# Tracing mutations in a minibinder against CyaY

The target was the iron donor protein CyaY from Acidobacteriota.

Target sequence: MLDELTFRRHADAAIESLKKSLILAEESNGDFEAEEQNGVLNILFEEPPAKFVITPNTPARQIWISALSTSFKLDWSDSAQDFVSAKDSLALKPLVAKLINQHLGEETVTLV

Starting binder sequence: SEEEKEELRKIKEALSESINVLMDIFFEIIDYAKEKGMSEEEVEELKELLLAIIFSAFDLVEELEEAINQ

The predicted pose of the binder on its target:
């Protein structure tokens, strides 16, 4: 099991990187808004209304996402140097981009 | 069993919406604790406790998803 301090550093870096990518994508597309509160990252949509929640779960050593009435859980992968969903075979940013595109009915959002 | 799957989808959807509502309530509790002068360490412990409740809801959504997709 990944030790707690190492997990927190990886998760904080991943969340910060994701937040910056979302802000850039928001400027390009304008269909969602990213905000962070108490270490939890939210993605807010007006049309149609929805909210995605991305949060570290330190006891589980995972990043958890609530989106589209579904839960996603991502583990740290040393080989990928990123949090990865085994179920979806996607890292954090590609997974979130896919979920945004599913919600908006588009294929235009990429998170870099 | 198709009717049972549809009922499970409704429950899953309601539970997912509840995660958003509970998160908002928990942030209000955390903000109140900060205003009352709790230390940063105490606030972090409170946050972890409240988030554990949220994480139980995430687990239940996953269990419902698995049951629906059997």

All structures were computed models of the target and binder together, and all binding outcomes were predictions drawn from them rather than measurements.

## 1. p.Leu51Tyr and p.Phe55Glu

The first variant carried p.Leu51Tyr and p.Phe55Glu; predicted target binding diminished. On the binder's second helix, Leu51 had made no consistent contact, while Phe55 had rested against target Thr55, Asn57 and Trp64. The variant could not be placed reliably on the target. Replacing an aromatic ring with a charge beside that tryptophan was a plausible cause, although the mutations were not separated. The starting design remained the baseline.

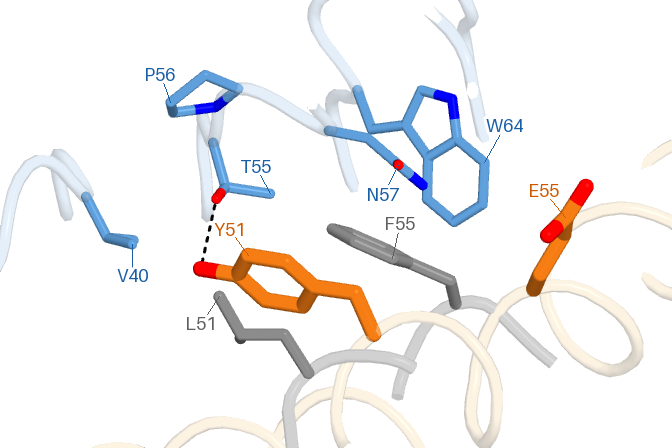
The p.Leu51Tyr and p.Phe55Glu sites near target Thr55, Asn57 and Trp64, with old side chains in gray, new ones in orange and target residues in blue. Here and below, any dashes link polar atoms that lie close in one sampled model; the description keeps to bonds found in a majority of the models.

## 2. p.Phe27Asn

The mutation p.Phe27Asn was expected to strengthen the complex greatly. On the binder's first helix, Phe27 had lain across target Gln37, Asn38 and Val40. Asn27 kept the Gln37 contact and hydrogen-bonded to Asn38, a loop residue. Binder Asp31 also gained a bond to Asn38 and binder Met23 reached target Val53, while binder Lys47 lost its bond to the Asn38 backbone. A small amide probably suited this polar patch better than a phenyl ring. The variant became the baseline.

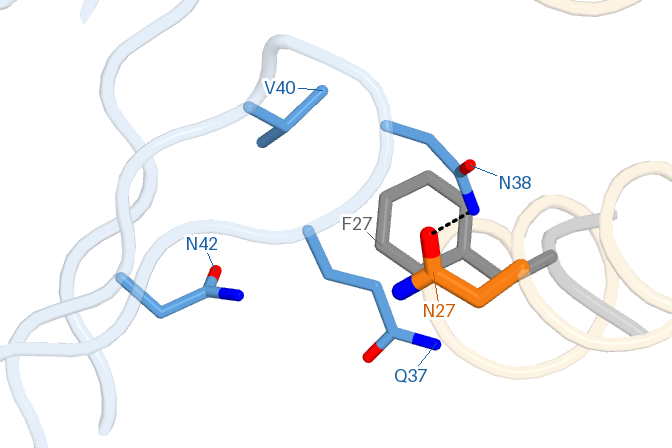
The p.Phe27Asn site beside target Gln37, Asn38, Val40 and Asn42.

## 3. p.Ser16Gln and p.Val61Ser

For the modeled complex, p.Ser16Gln with p.Val61Ser was a strongly affinity-reducing change. Binder Ser16 had touched target Ser69; Gln16 also reached Thr70 and hydrogen-bonded to Ser66 and Ser71. On the second helix, however, Val61 had fitted against target Thr70 and Ser71, and Ser61 only grazed the latter. Lost packing may have outweighed the new bonds, or the larger glutamine may itself have been unfavorable. Neither mutation was kept.

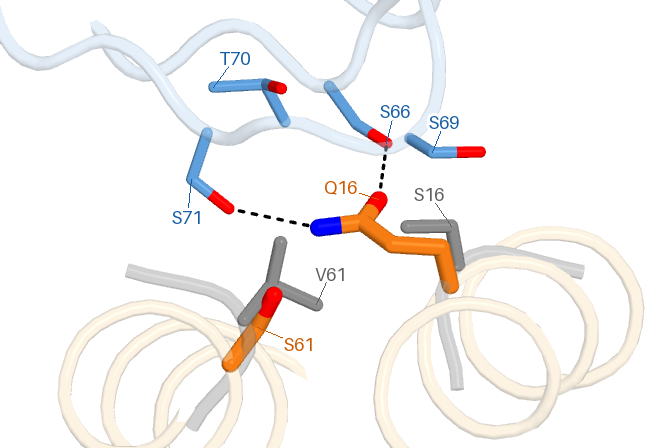
The p.Ser16Gln and p.Val61Ser sites with target Ser66, Ser69, Thr70 and Ser71.

## 4. p.Ile19Met, p.Asp31Glu and p.Phe58Tyr

Under p.Ile19Met, p.Asp31Glu and p.Phe58Tyr, predicted affinity moved sharply downward. In the binder, Met19 lost the isoleucine's faint contact with target Ser66, and Glu31 kept the hydrogen bond to target Asn38 but not to Gln37. Tyr58 preserved the phenylalanine's contacts with target Trp64, Ser66 and Ser71 but left Ile65. Binder Met23 also parted from target Val53. These losses may have added up, but no single mutation could be blamed. The baseline stood.

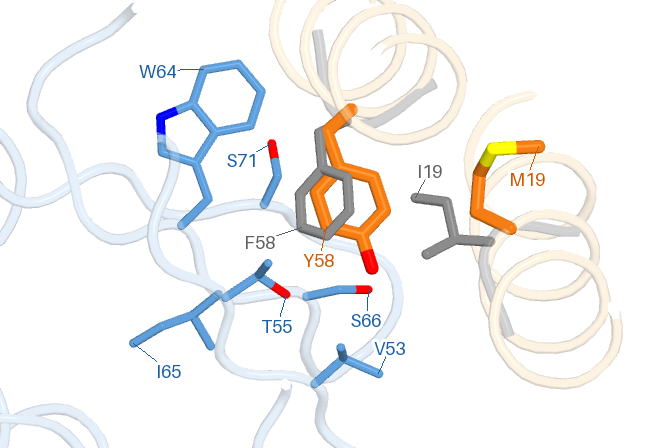
The p.Ile19Met and p.Phe58Tyr sites near target Val53, Trp64, Ile65 and Ser66.

## 5. p.Asp31Tyr

This variant carried p.Asp31Tyr; computed target binding diminished. Binder Asp31 had hydrogen-bonded to target Gln37 and Asn38, whereas Tyr31 found no lasting partner. A new bond from binder Asn27 to Gln37 did not compensate. The position appeared to favor a short polar group able to meet the target's amides, and Asp31 was retained.

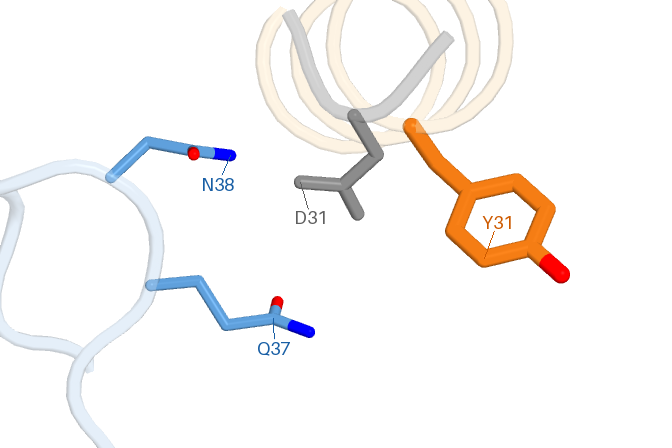
The p.Asp31Tyr site with target Gln37 and Asn38.

## 6. p.Glu13Ser and p.Asn20Glu

Together, p.Glu13Ser and p.Asn20Glu were expected to weaken the complex. Both before and after, binder position 13 only brushed target Ser69, and position 20 leaned on target Lys51. The new glutamate formed no salt bridge with that lysine, although binder Glu44 gained one with target Arg8. The contacts did not explain the decline, and the pair was dropped.

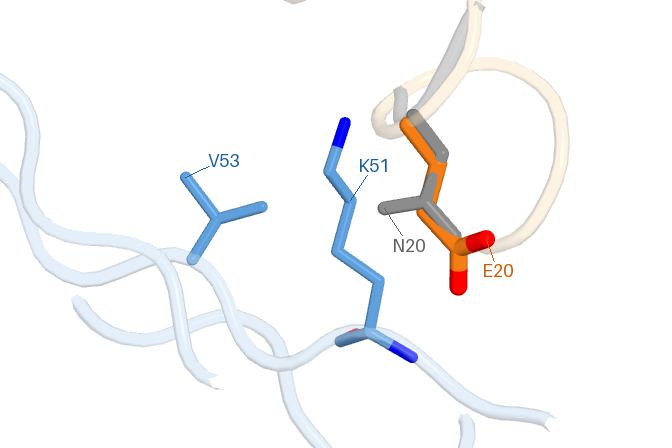
The p.Asn20Glu site beside target Lys51 and Val53.

## 7. p.Phe26Tyr

For the binder in complex with the target, p.Phe26Tyr was a predicted affinity-enhancing change. On the first helix, Phe26 had rested against target Asn38. Tyr26 kept that contact, extended to target Val40 and hydrogen-bonded to the Asn38 backbone. The added hydroxyl presumably supplied a polar anchor without sacrificing the ring's packing. This variant became the baseline.

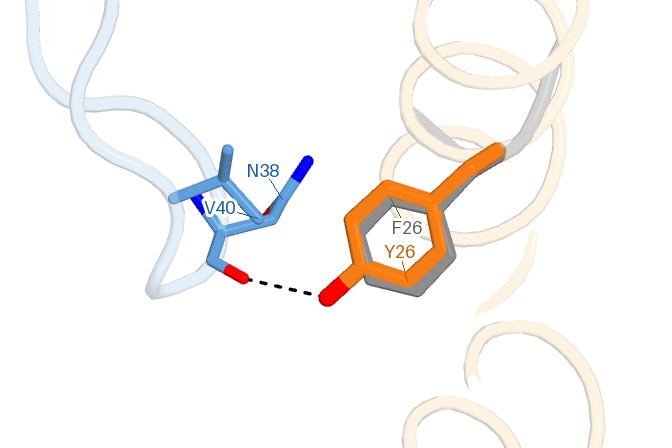
The p.Phe26Tyr site with target Asn38 and Val40.

## 8. p.Phe58Ser

Under p.Phe58Ser, predicted affinity hardly moved. Binder Phe58 had covered target Trp64, Ile65 and Ser66, with a backbone hydrogen bond to Ser71. Ser58 covered only Trp64 but hydrogen-bonded to it and to Ser71. Binder Ile19 and Ile54 gained contact with Trp64 as binder Asp59 lost it; binder Glu65 bonded to target Thr70, and binder Asn20 left target Lys51. The new interactions may have offset the missing ring. The baseline kept Phe58.

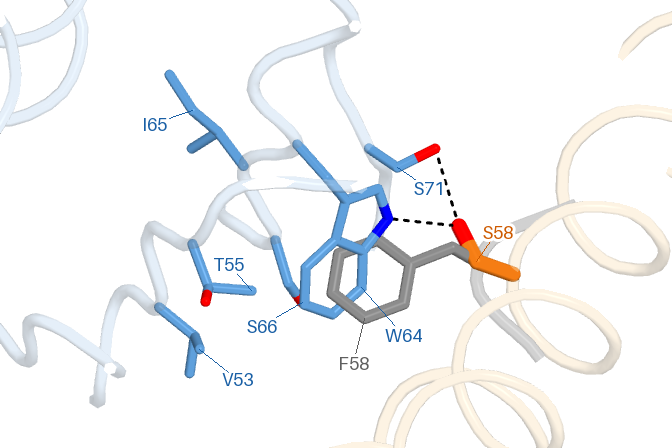
The p.Phe58Ser site near target Trp64, Ile65, Ser66 and Ser71.

## 9. p.Asp31Asn

This variant carried p.Asp31Asn; predicted target binding was essentially preserved. Binder Asn31 held the hydrogen bond to target Asn38 and lost the one to Gln37. This suggested that neither that second bond nor the negative charge was essential. Asp31 stayed in the baseline.

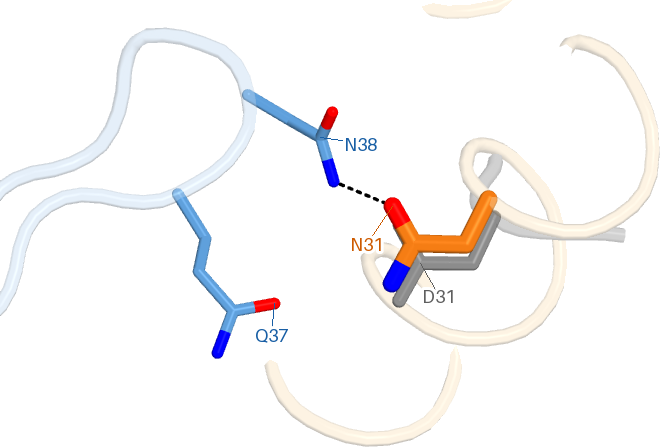
The p.Asp31Asn site beside target Gln37 and Asn38.

## 10. p.Lys12Asn

The mutation p.Lys12Asn was expected to weaken the complex. Either residue hydrogen-bonded from the binder's first helix to the backbone of target Ser69. The variant even added contacts from binder Ile19 to target Ser66 and from binder Glu65 to target Thr70. Lysine's reach or charge may have mattered, but the contacts offered no clear explanation. Lys12 was retained.

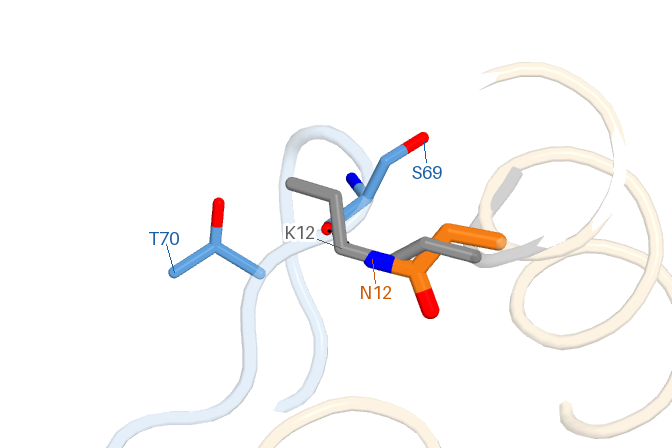
The p.Lys12Asn site with target Ser69 and Thr70.

## 11. p.Asn27Phe and p.Phe58Met

For the modeled complex, p.Asn27Phe with p.Phe58Met was a strongly affinity-reducing change. The restored binder Phe27 touched target Gln37, Val40 and Asn42 but gave up the hydrogen bond to Asn38. Binder Met58 reproduced the phenylalanine's contacts with target Trp64, Ile65, Ser66 and Ser71. Because variant 2 had isolated the opposite exchange at position 27, that reversal was the likelier cause. The baseline was unchanged.

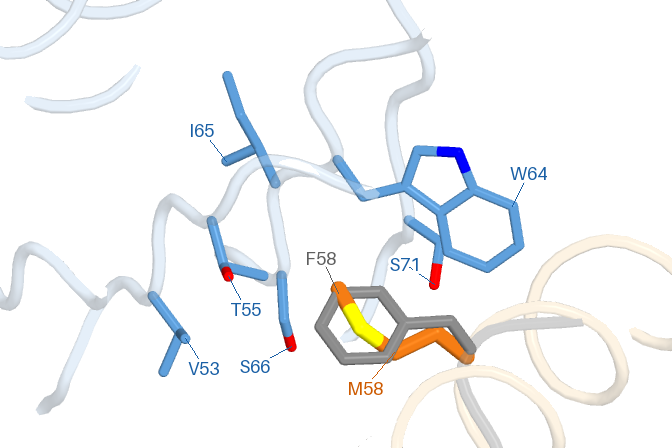
The p.Phe58Met site near target Trp64, Ile65, Ser66 and Ser71.

## 12. p.Asp24Glu

Under p.Asp24Glu, computed affinity stayed about level. Binder Asp24 had formed a salt bridge with target Lys51, which the longer Glu24 met only glancingly. The bridge apparently contributed little, as often happens when water competes for surface charges. The mutation was not carried forward.

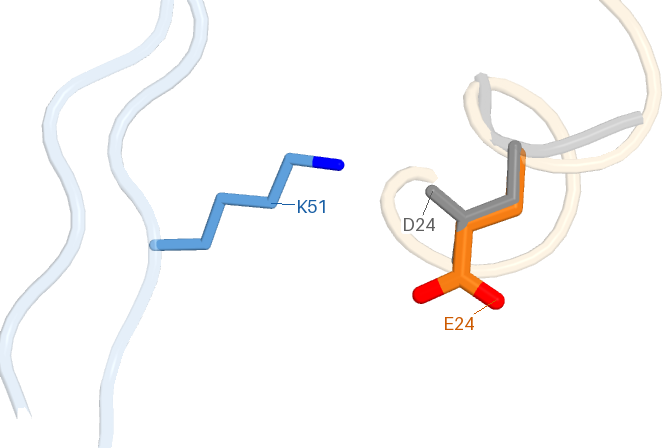
The p.Asp24Glu site beside target Lys51.

## 13. p.Val61Thr

This variant carried p.Val61Thr; predicted target binding diminished. Binder Thr61 sat against target Thr70 and Ser71 just as valine had. Threonine has nearly the same shape but replaces a methyl with a hydroxyl, which gained no hydrogen bond to the target. A preference for a nonpolar side chain would fit both this result and variant 3. Val61 was kept.

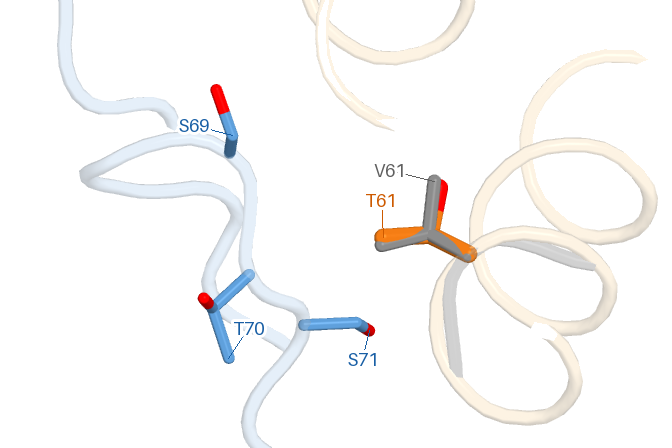
The p.Val61Thr site with target Ser69, Thr70 and Ser71.

## 14. p.Asn27Gln

The mutation p.Asn27Gln was expected to leave the complex about as stable as before. Binder Gln27 retained the contact with target Gln37 and the hydrogen bond to Asn38, and added a bond to the Gln37 backbone. Either amide seemed adequate, with the extra bond perhaps offset by the cost of ordering a longer side chain. The baseline kept Asn27.

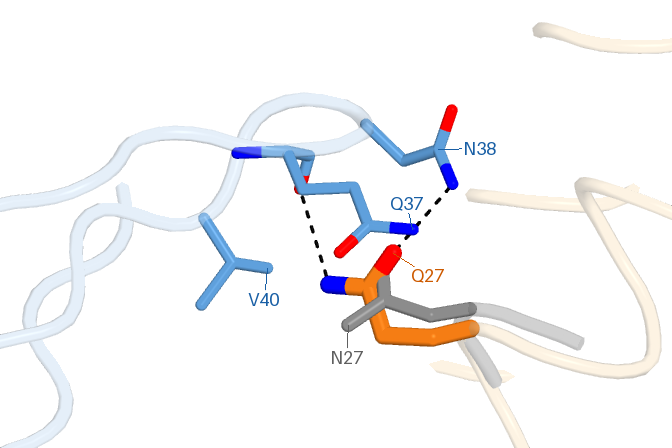
The p.Asn27Gln site near target Gln37, Asn38 and Val40.

## 15. p.Asn27His and p.Phe55Thr

For this binder, p.Asn27His with p.Phe55Thr was predicted to be strongly affinity-reducing. Binder His27 still touched target Gln37 and bonded to Asn38, and it also reached Val40. At binder position 55, threonine stayed against target Asn57 and Trp64 and bonded to Asn57, but lost contact with target Thr55. As in variant 1, removal of the Phe55 ring was a suspect, although the bulkier histidine could also have contributed. Both mutations were discarded.

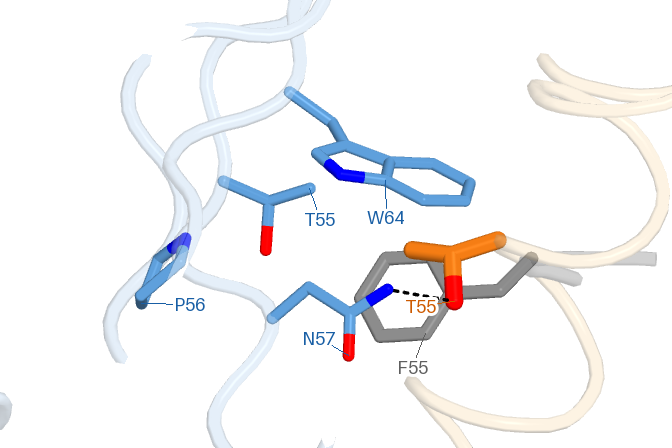
The p.Phe55Thr site with target Thr55, Pro56, Asn57 and Trp64.

## 16. p.Met23Ala and p.Phe58Met

Under p.Met23Ala and p.Phe58Met, predicted affinity moved upward. Binder Ala23 kept the contact with target Val53 but relinquished Val40. Binder Met58 traded target Ile65 for Val53 while holding Trp64, Ser66 and Ser71. Elsewhere, binder Asn20 gained a backbone hydrogen bond to target Lys51, and binder Val61 left target Ser71. A smaller residue on one helix and a flexible one on the other may have fitted better around Val53, though neither was tested alone. Both entered the baseline.

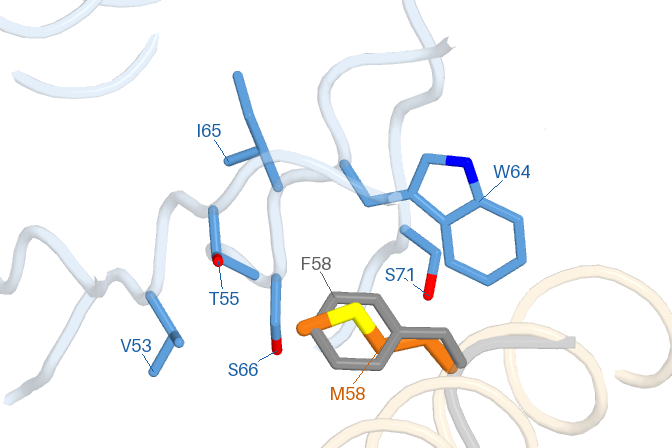
The p.Phe58Met site beside target Val53, Trp64, Ile65 and Ser66.

## 17. p.Asp31Asn

This variant carried p.Asp31Asn on the updated baseline; predicted target binding was again preserved. This time binder Asn31 matched aspartate's hydrogen bonds to both target Gln37 and Asn38, supporting the inference that size and polarity mattered more than charge. Asp31 remained.

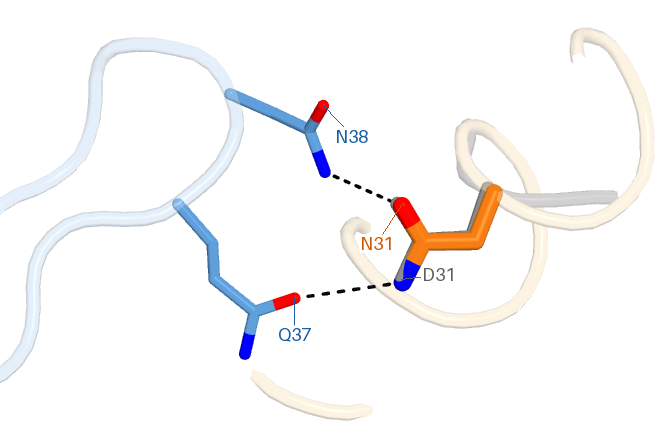
The p.Asp31Asn site with target Gln37 and Asn38.

## 18. p.Tyr26Asp

The mutation p.Tyr26Asp was expected to weaken the complex severely. Binder Tyr26 had lain against target Asn38 and Val40 and bonded to the Asn38 backbone. With Asp26, no dependable binding arrangement emerged, so its contacts were unknown. A short, charged side chain probably could not replace the packing of either aromatic ring tried here. Tyr26 was retained.

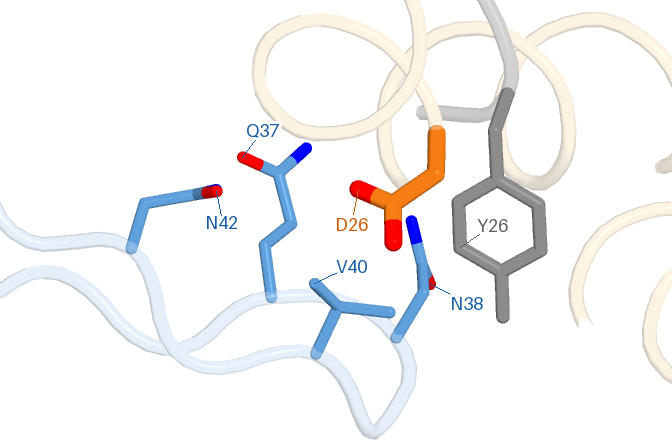
The p.Tyr26Asp variant laid onto the earlier design's pose, near target Gln37, Asn38, Val40 and Asn42.

## 19. p.Ser16Gly, p.Glu48Ala and p.Leu51Lys

For the modeled complex, the combination of p.Ser16Gly, p.Glu48Ala and p.Leu51Lys was affinity-enhancing. Binder Gly16 loosened the contact with target Ser69, and binder Ala48 lost a marginal one with target Arg8. At binder position 51, leucine had only skimmed target Val40, whereas lysine lay along target Thr55 and hydrogen-bonded to it and to the Pro56 backbone. These bonds offered a plausible explanation, but the lysine's contribution was not isolated. All three mutations were carried forward.

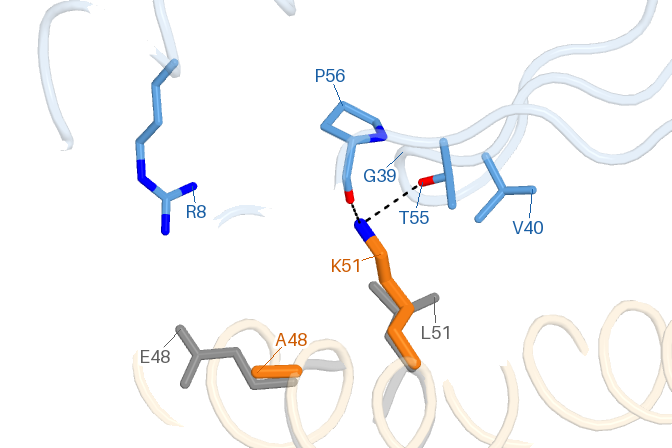
The p.Leu51Lys and p.Glu48Ala sites with target Arg8, Val40, Thr55 and Pro56.

## The final design and what the predictions favored

Variant 19 was the best design overall, with a confidently modeled interface and far better predicted binding than the start. It combined p.Ser16Gly, p.Met23Ala, p.Phe26Tyr, p.Phe27Asn, p.Glu48Ala, p.Leu51Lys and p.Phe58Met.

Final binder sequence: SEEEKEELRKIKEALGESINVLADIYNEIIDYAKEKGMSEEEVEELKALLKAIIFSAMDLVEELEEAINQ

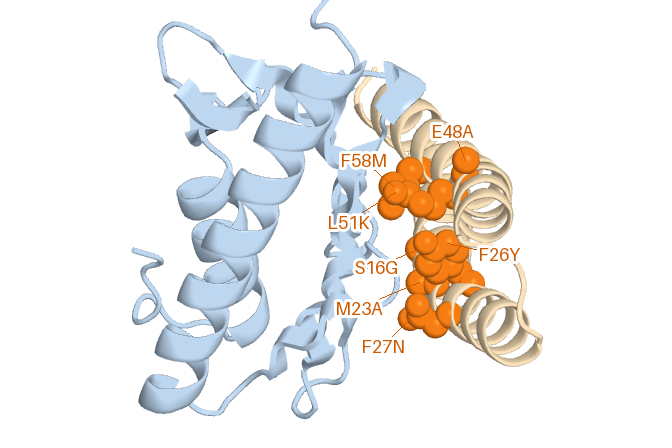
The whole final complex, with the target in pale blue, the binder in pale orange and side chains that differ from the start as orange spheres.

Around target Gln37, Asn38 and Val40, the predictions favored hydrogen-bonding side chains on the binder's first helix: tyrosine at 26, asparagine or glutamine at 27, and aspartate or asparagine at 31. Single mutations supported each choice, as well as lysine at 12 beside target Ser69.

Along the target's strands, they favored a largely nonpolar face of binder Phe55, Met58 and Val61, with Ala23 alongside, although position 58 also tolerated serine. Binder Lys51 supplied hydrogen bonds to target Thr55 and Pro56. Support for binder Ala23, Lys51, Phe55 and Met58 came only from combined mutations, and the salt bridges from binder Asp59 and Glu62 to target Lys73 were never tested.

In the binder, the predictions disfavored asparagine at 12, aspartate at 26, phenylalanine at 27, tyrosine at 31, threonine at 61 and, less certainly, polar replacements for Phe55. Extra hydrogen bonds did not guarantee improvement; the clearest predicted gains came from bonding to the target's Asn38 loop while keeping close contact with it or its neighbors.